User: My target is a SET domain-containing protein from Phytophthora, possibly just one domain of it, and my binder is an 83-residue minibinder.

Target: MALNHSCLPNVAPSFDPRTRTLAFHAITEIPRGHAVECAYVDLLQTRKRRQSLLAAGFGFDCICGRSLVMEQLMRVVNTKDRGAKQRVARLKKEHENVFNRSDEAQFALYTAEMQLARTQGDWVHVVEAAERLLKIWARSELPANYHTTETLHLQLCLAAKQAGMMTEKARASAQQVATIRRICGYPHPETPIG

Starting binder: MKVNIVLIILKVRKDGELEPLFMFPVHNDEENVDETIEIALEFLRENIAPKLAERFGGDLIADIEIYYDDGRIETRREILAKS

The two are predicted to dock like this:
């Protein structure tokens, strides 16, 4: 891969099974002569930068840069038992100082809460968690048109539909999904809610 | 049941720890999600995973998340390469 490393990527990856290619799509304008930058260079930057940032009270990284606390959270979510809410609350309290210091840890926490809410059909909580995740993403100045935000907007608008809460924000999220899919070359980039 | 999104999350497993490396969606405009996933996994095993496993010194794992429009989330885990 010949793409340059960046915490602020101007391309987003997606896999097209029809052409069997992993394609990188421009998510911002790339002026002629400027470098194409990809955040899977998170692989190299995450290794060095994550070690440095964890020592310094870590700032935000991409969603795939989850901490060991996140693995504990996901283990709880994957058990699907009725005590899962209490166990998430316990982990949140046990690691309060980590969550208070780190956008990455907060992102991991709200991701786990969103996934638990989805498995329990708590669509109001899914909407609330997705909104918090998008807010953290935005304040970290990460690109608005990325597969992470596509996933968050999708979960927000589908949960809003299930909850009877189709606000203008939820409709804007549905439109954002279609926009990101169009940028990423989906054959039929329709809004998920019609 | 309609699939809304398929995500593949690449992780390296080293010294008993999993570290996420990279995530991307798989285009799913076909109704056979299993075939779609298998095509993506074959691509990763042949072209990407061995190089990443060697580079990071660990096993290359794919976590697959399948989001359905009724709110279900299906998860799978596949080993792509061993170091």
């Amino acid at each position: 891969m010949a793409l340059n490393h960046s915490c602020l990527p101007n391309v987003a990856p997606s896999f097209d099974p029809r052409t069997r290619t992993l394609a990188f799509h421009a998510i911002t304008e790339i002026p002629r002569g400027h470098a194409v930058e990809c955040a899977y260079v998170d692989l190299l930057q995450t290794r060095k930068r994550r070690q440095s940032l964890l020592a310094a009270g870590f700032g935000f990284d991409c969603i795939c840069g989850r901490s060991l606390v996140m693995e504990q959270l996901m283990r709880v979510v994957n058990t699907k038992d009725r005590g899962a809410k209490q166990r998430v609350a316990r982990l949140k309290k046990e690691h309060e100082n980590v969550f208070n210091r780190s956008d990455e840890a907060q992102f991991a926490l709200y991701t786990a809460e969103m996934q638990l809410a989805r498995t329990q059909g708590d669509w109001v909580h899914v909407v609330e968690a997705a909104e918090r995740l998008l807010k953290i993403w935005a304040r970290s100045e990460l690109p608005a048109n990325y597969h992470t935000t596509e996933t968050l907007h999708l979960q927000l608008c589908l949960a809003a539909k299930q909850a009877g809460m189709m606000t203008e924000k939820a409709r804007a999220s549905a439109q954002q999904v279609a926009t990101i899919r169009r940028i990423c070359g989906y054959p039929h980039p329709e809004t998920p809610i019609g | 049941m309609k699939v809304n999104i398929v995500l593949i999350i690449l992780k390296v497993r080293k010294d008993g720890e999993l570290e996420p490396l990279f995530m991307f969606p798989v285009h799913n405009d076909e109704e056979n999600v299993d075939e779609t996933i298998e095509i993506a996994l074959e691509f990763l095993r042949e072209n990407i995973a061995p190089k990443l496993a060697e580079r990071f010194g660990g096993d290359l794992i794919a976590d697959i998340e399948i989001y359905y429009d009724d709110g279900r989330i299906e998860t799978r885990r596949e080993i792509l390469a061993k170091s």

What is the site like?

Reply: It spans a strand region around target P13, F15 and L22, a helical face bearing H147, E150, T151 and L154, and nearby loops. All structures and binding effects here are computed, not measured.

User: What do binder mutations L18R and R55V do?

Reply: Neither L18 in strand 2 nor R55 in the helix steadily touches the target. The pair is predicted to be neutral and is not kept. R18 finds no partner, while V55 meets target G57, apparently to little effect.

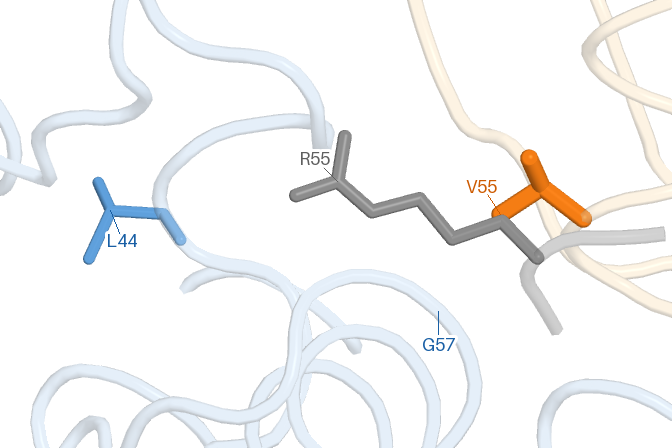
R55V near target L44 and G57, with the old side chain gray, the new one orange and target residues blue. Each close-up shows one of several predicted models, with close polar atoms joined by dashes; a bond that most other predictions lack is treated as absent in the text.

User: And F56L with I73A?

Reply: Helix residue F56 has no lasting contact, and I73 in strand 4 rests against target R118. Predicted binding is unchanged, so the starting design stays. L56 reaches target G57 and A73 still meets R118, suggesting that contact needs little bulk.

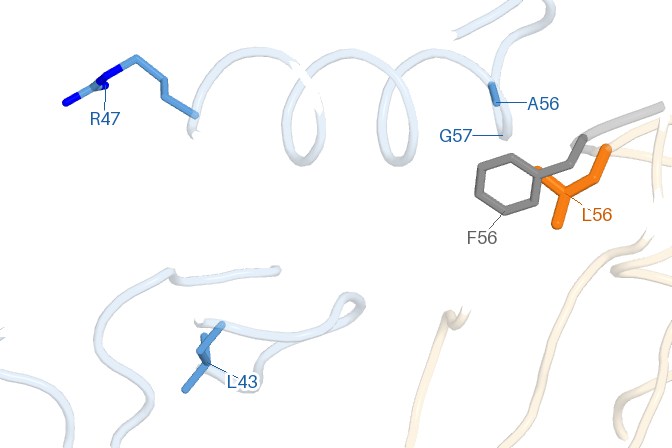
F56L near target L43, R47, A56 and G57.

User: What about M23K with Y68D?

Reply: M23 in strand 2 lies against target H147 and shares a backbone hydrogen bond with it; Y68 in strand 3 has no steady partner. This variant is predicted to bind worse and is dropped. It cannot be placed reliably on the target, so contacts cannot explain the loss, and neither mutation can be singled out.

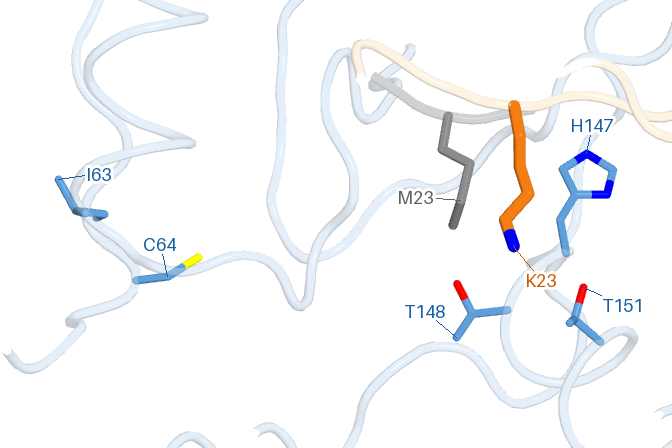
M23K near target H147, T148 and T151.

User: What happens with N28F?

Reply: N28 sits in a binder loop without a stable target contact. The mutation is computed to be favorable and gives the new working design. F28 has no steady partner either. Binder H27 gains packing against target S14, and F43 against target R20, but other contacts lapse, leaving the cause unclear.

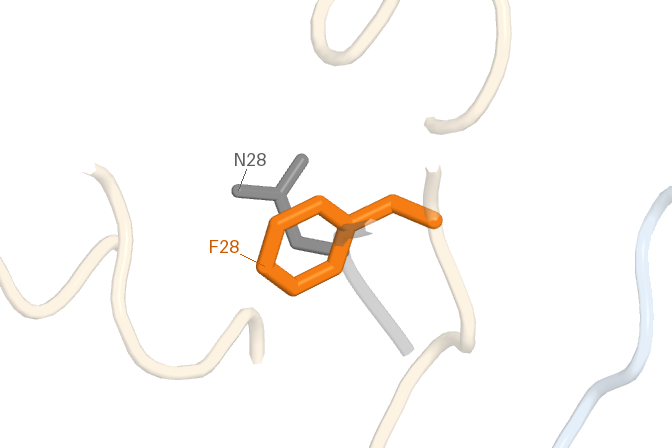
N28F, with no target residue close enough to draw.

User: And H27N beside it?

Reply: Loop residue H27 hydrogen-bonds to target S14, pairs backbones with F15 and touches Y186 and P187. The mutation is predicted to be damaging, so histidine stays. N27 retains the backbone pairing and P187 but loses S14 and Y186, which may matter in this design.

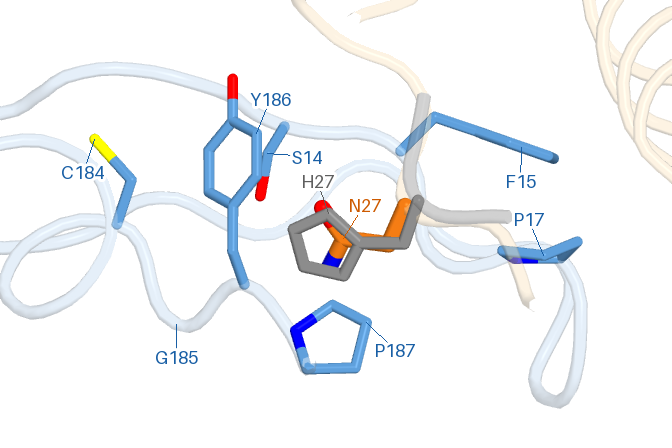
H27N near target S14, F15, Y186 and P187.

User: How does F24P fare?

Reply: Binder F24, in strand 2, nestles among target P13, F15 and L22. Proline is computed to be unfavorable and is discarded. It touches only target S14. Losing the aromatic ring probably uncovers the hydrophobic patch, and proline may also distort the strand.

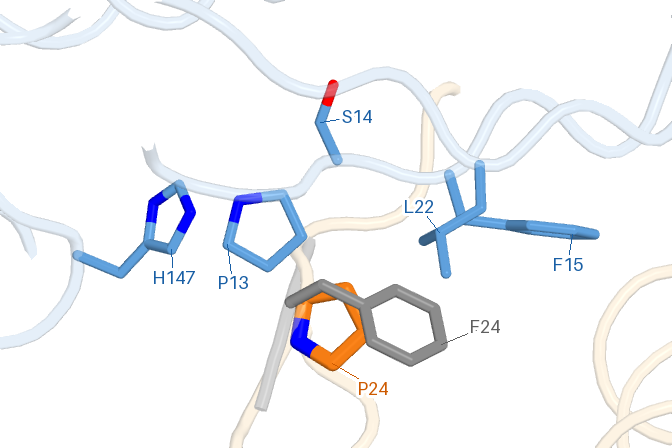
F24P near target P13, S14, F15 and L22.

User: What about I5K with E17V?

Reply: I5 in strand 1 lies against target E150 and L154; E17 in strand 2 has no regular partner. This step is predicted to bind far better, and both mutations join the working design. K5 preserves that packing, adds target T151 and forms a salt bridge with E150, while V17 meets target F60. Lysine plausibly suits the spot because its hydrocarbon stem packs while its charged tip pairs with the acid, though its share of the gain is not isolated.

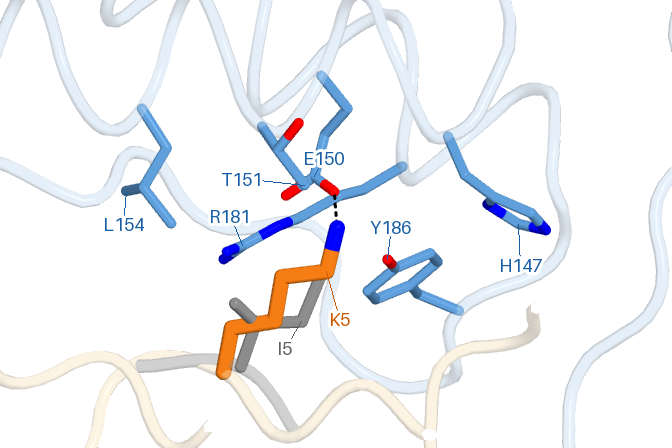
I5K near target E150, T151 and L154.

User: And N4Q with L7M, both in strand 1?

Reply: N4 hydrogen-bonds to target R181, and L7 only grazes target T151. The pair is predicted to be advantageous and is carried forward. Q4 lies against target L154 and P192 with a backbone hydrogen bond to R181, and M7 reaches target H147. The binder shifts, adding a salt bridge from K2 to target E190 and hydrogen bonds from K5 and H27 to the backbones of target H147 and G185, respectively. The longer side chains may together allow a snugger fit.

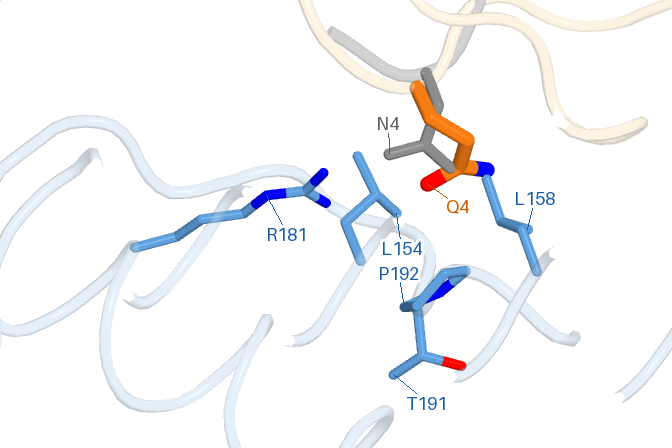
N4Q near target L154, R181 and P192.

User: What does H27N do in this background?

Reply: H27 now contacts target S14, F15, D16, G185 and Y186. Here the mutation is predicted to be tolerated, though it is not adopted. N27 loses S14 and D16 but holds F15, G185 and Y186. It lacked the last two earlier, which may explain the difference.

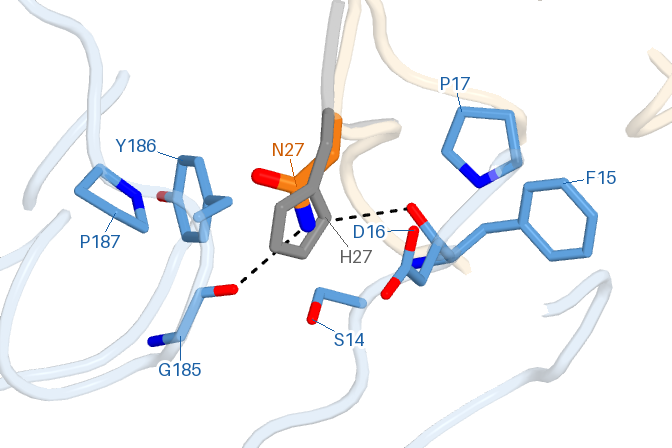
H27N near target S14, F15, G185 and Y186.

User: And E30Q?

Reply: Loop residue E30 sits near target E190, another negative charge. The change is computed to be neutral and is left out. Q30 just brushes target H188 and E190, so the repulsion it removes is probably weak.

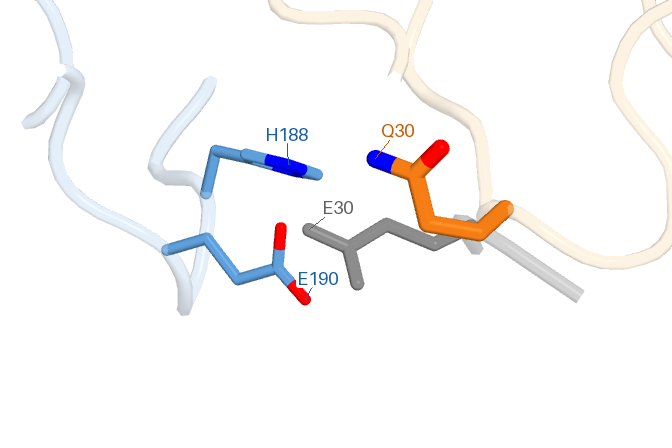
E30Q near target H188 and E190.

User: What if M23A accompanies H27N?

Reply: M23 leans on target H147, and H27 links the S14 strand to the target's G185 loop. Predicted binding holds level, and the working design stands. A23 makes a backbone hydrogen bond with H147, perhaps offsetting lost packing, while N27 keeps target F15, G185 and Y186.

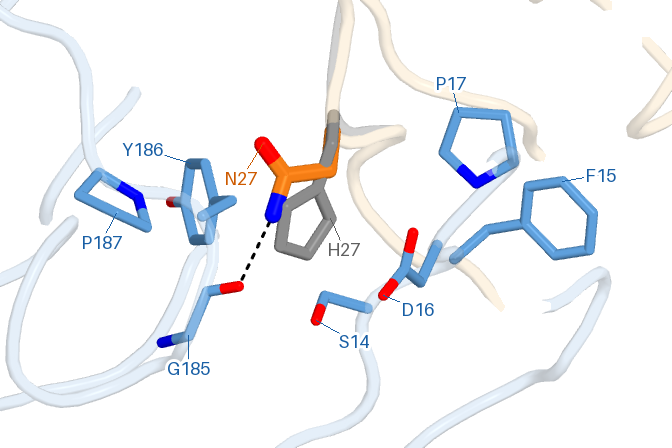
H27N beside target F15, G185 and Y186.

User: And H27N with E30Q?

Reply: H27 has those same partners, and E30 lies close to target E190. Together the mutations are predicted to be tolerated, and neither is kept. N27 bonds to the backbones of target F15 and G185, and Q30 hydrogen-bonds to target H188, possibly just replacing a bond to water.

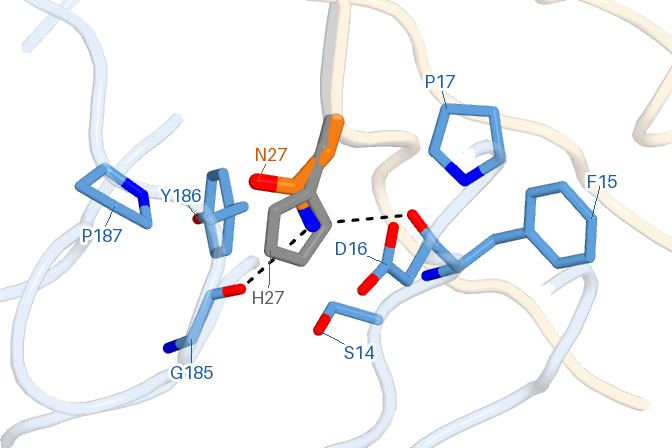
H27N among target S14, F15, D16 and G185.

User: What does I73V do?

Reply: I73 contacts target R118. Valine is computed to make no real difference and is not retained. It still reaches R118, as alanine does, again suggesting that size matters little here.

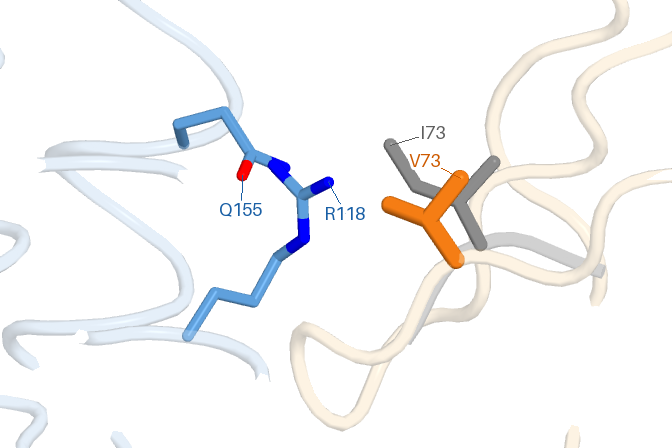
I73V near target R118 and Q155.

User: How about M23A with E30Q?

Reply: M23 touches target H147, and E30 neighbors target E190. This variant is predicted to bind about as well, leaving the working design unchanged. A23 again has the backbone bond with H147, Q30 skims target H188, and binder E19 gains a salt bridge with target R49. The methionine side chain appears dispensable.

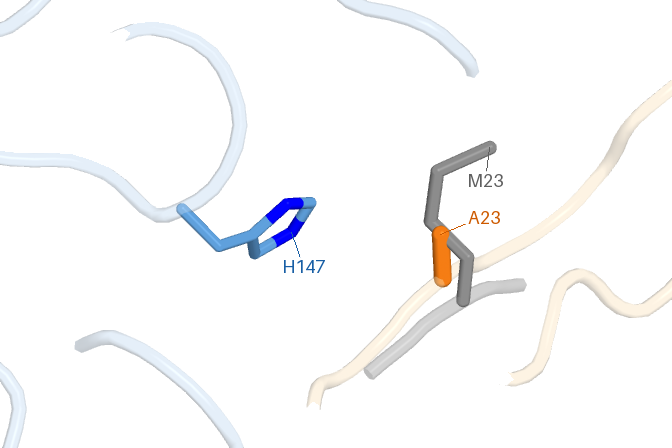
M23A beside target H147.

User: And T36S?

Reply: T36, in the helix, rests on target P17. Serine is predicted to be tolerated but is not taken up. It maintains that contact, so threonine's methyl group probably adds little.

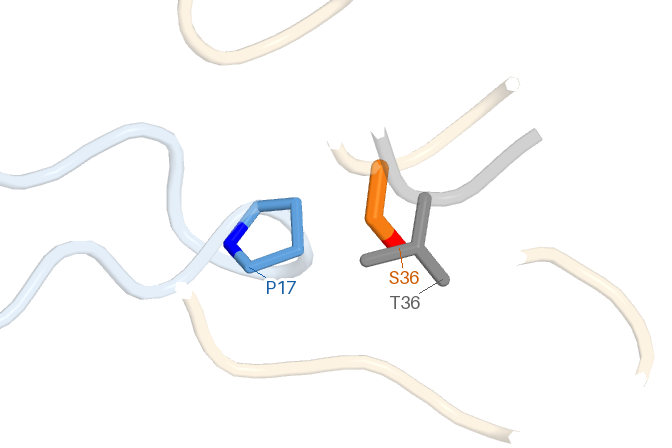
T36S beside target P17.

User: What about H27N with I73V?

Reply: H27 spans target S14, F15, D16, G185 and Y186, while I73 meets target R118. The step is computed to be neutral and is set aside. N27 holds F15, G185 and Y186, and V73 holds R118, much as each does alone in this background.

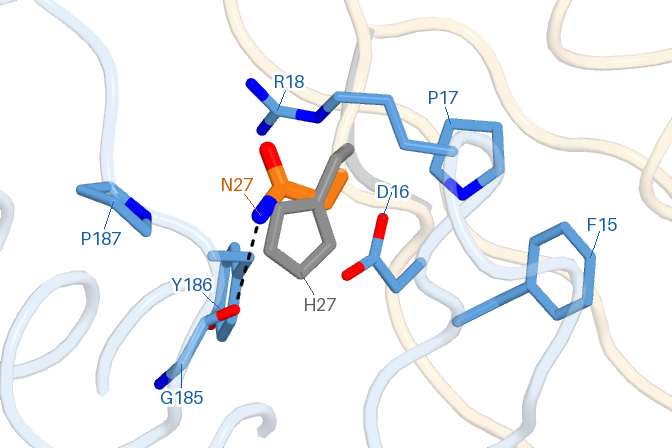
H27N near target F15, D16, G185 and Y186.

User: What happens with E78K?

Reply: E78 in strand 4 has no persistent target contact. Predicted binding stays about the same, and glutamate remains. K78 also finds no partner, which probably explains why reversing the charge matters so little.

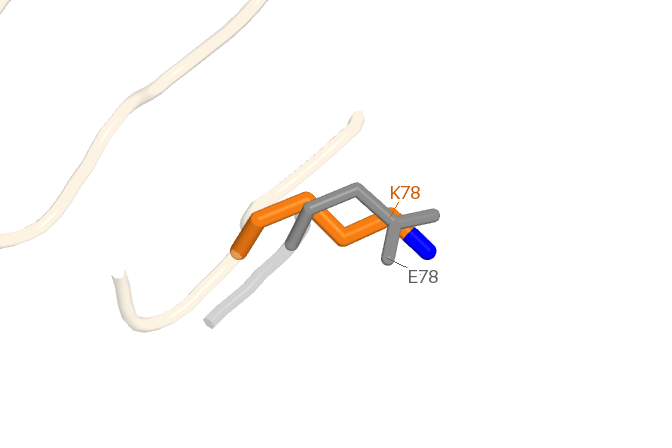
E78K, with no target residue near enough to show.

User: And T36W with D70L?

Reply: T36 sits on target P17, and loop residue D70 lightly touches target W123 and Q162. The pair is predicted to bind far worse and is rejected. W36 contacts target P17 and R18, while L70 remains at the fringe. The binder moves, losing the H27 bond to target G185 and F28's packing against target H188. Bulky tryptophan may push it out of place, but D70L could also contribute.

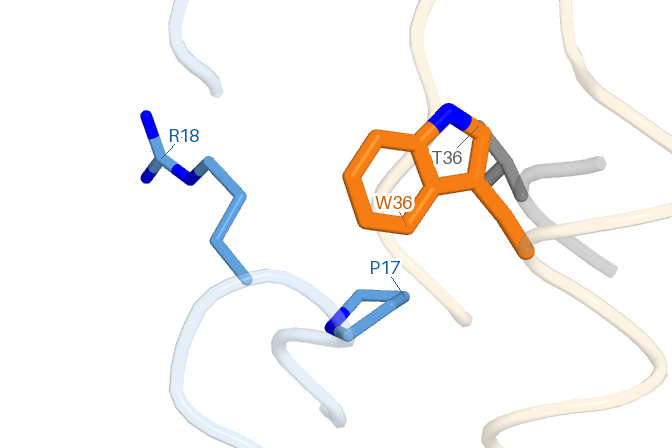
T36W near target P17 and R18.

User: Which design comes out best?

Reply: The one carrying N4Q, I5K, L7M, E17V and N28F, which is predicted to bind far better than the start, with a confidently modelled interface.

Final binder: MKVQKVMIILKVRKDGVLEPLFMFPVHFDEENVDETIEIALEFLRENIAPKLAERFGGDLIADIEIYYDDGRIETRREILAKS

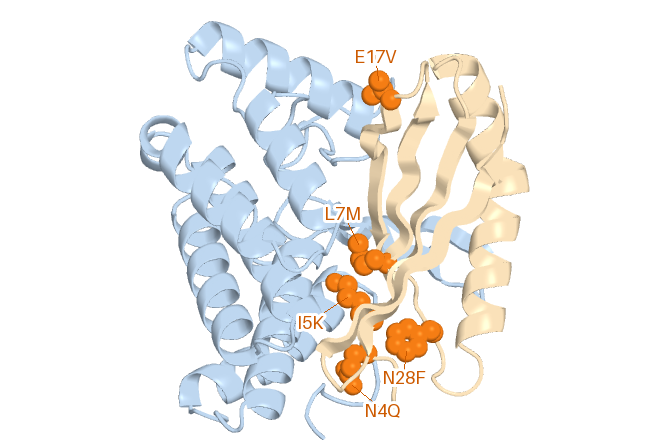
The final complex, with the target pale blue, the binder pale orange and mutated side chains as orange spheres.

User: So what does this target want from a binder?

Reply: The predictions favor hydrophobic cover for target P13, F15 and L22, supplied by binder F22, F24, I39 and F43, alongside backbone pairing from binder P25 and H27 to target F15. On the helical face, they favor lysine at binder position 5 against target E150, flanked by the long side chains of Q4 and M7, although these gains come from paired mutations. Binder K2 and E42 add salt bridges to target E190 and R20.

In the binder loop, phenylalanine is favored at 28, and histidine is safer at 27, where tolerance of asparagine depends on context. Smaller side chains are accepted at 23, 36 and 73 without predicted benefit. The predictions argue against proline at 24, M23K with Y68D, and especially T36W with D70L.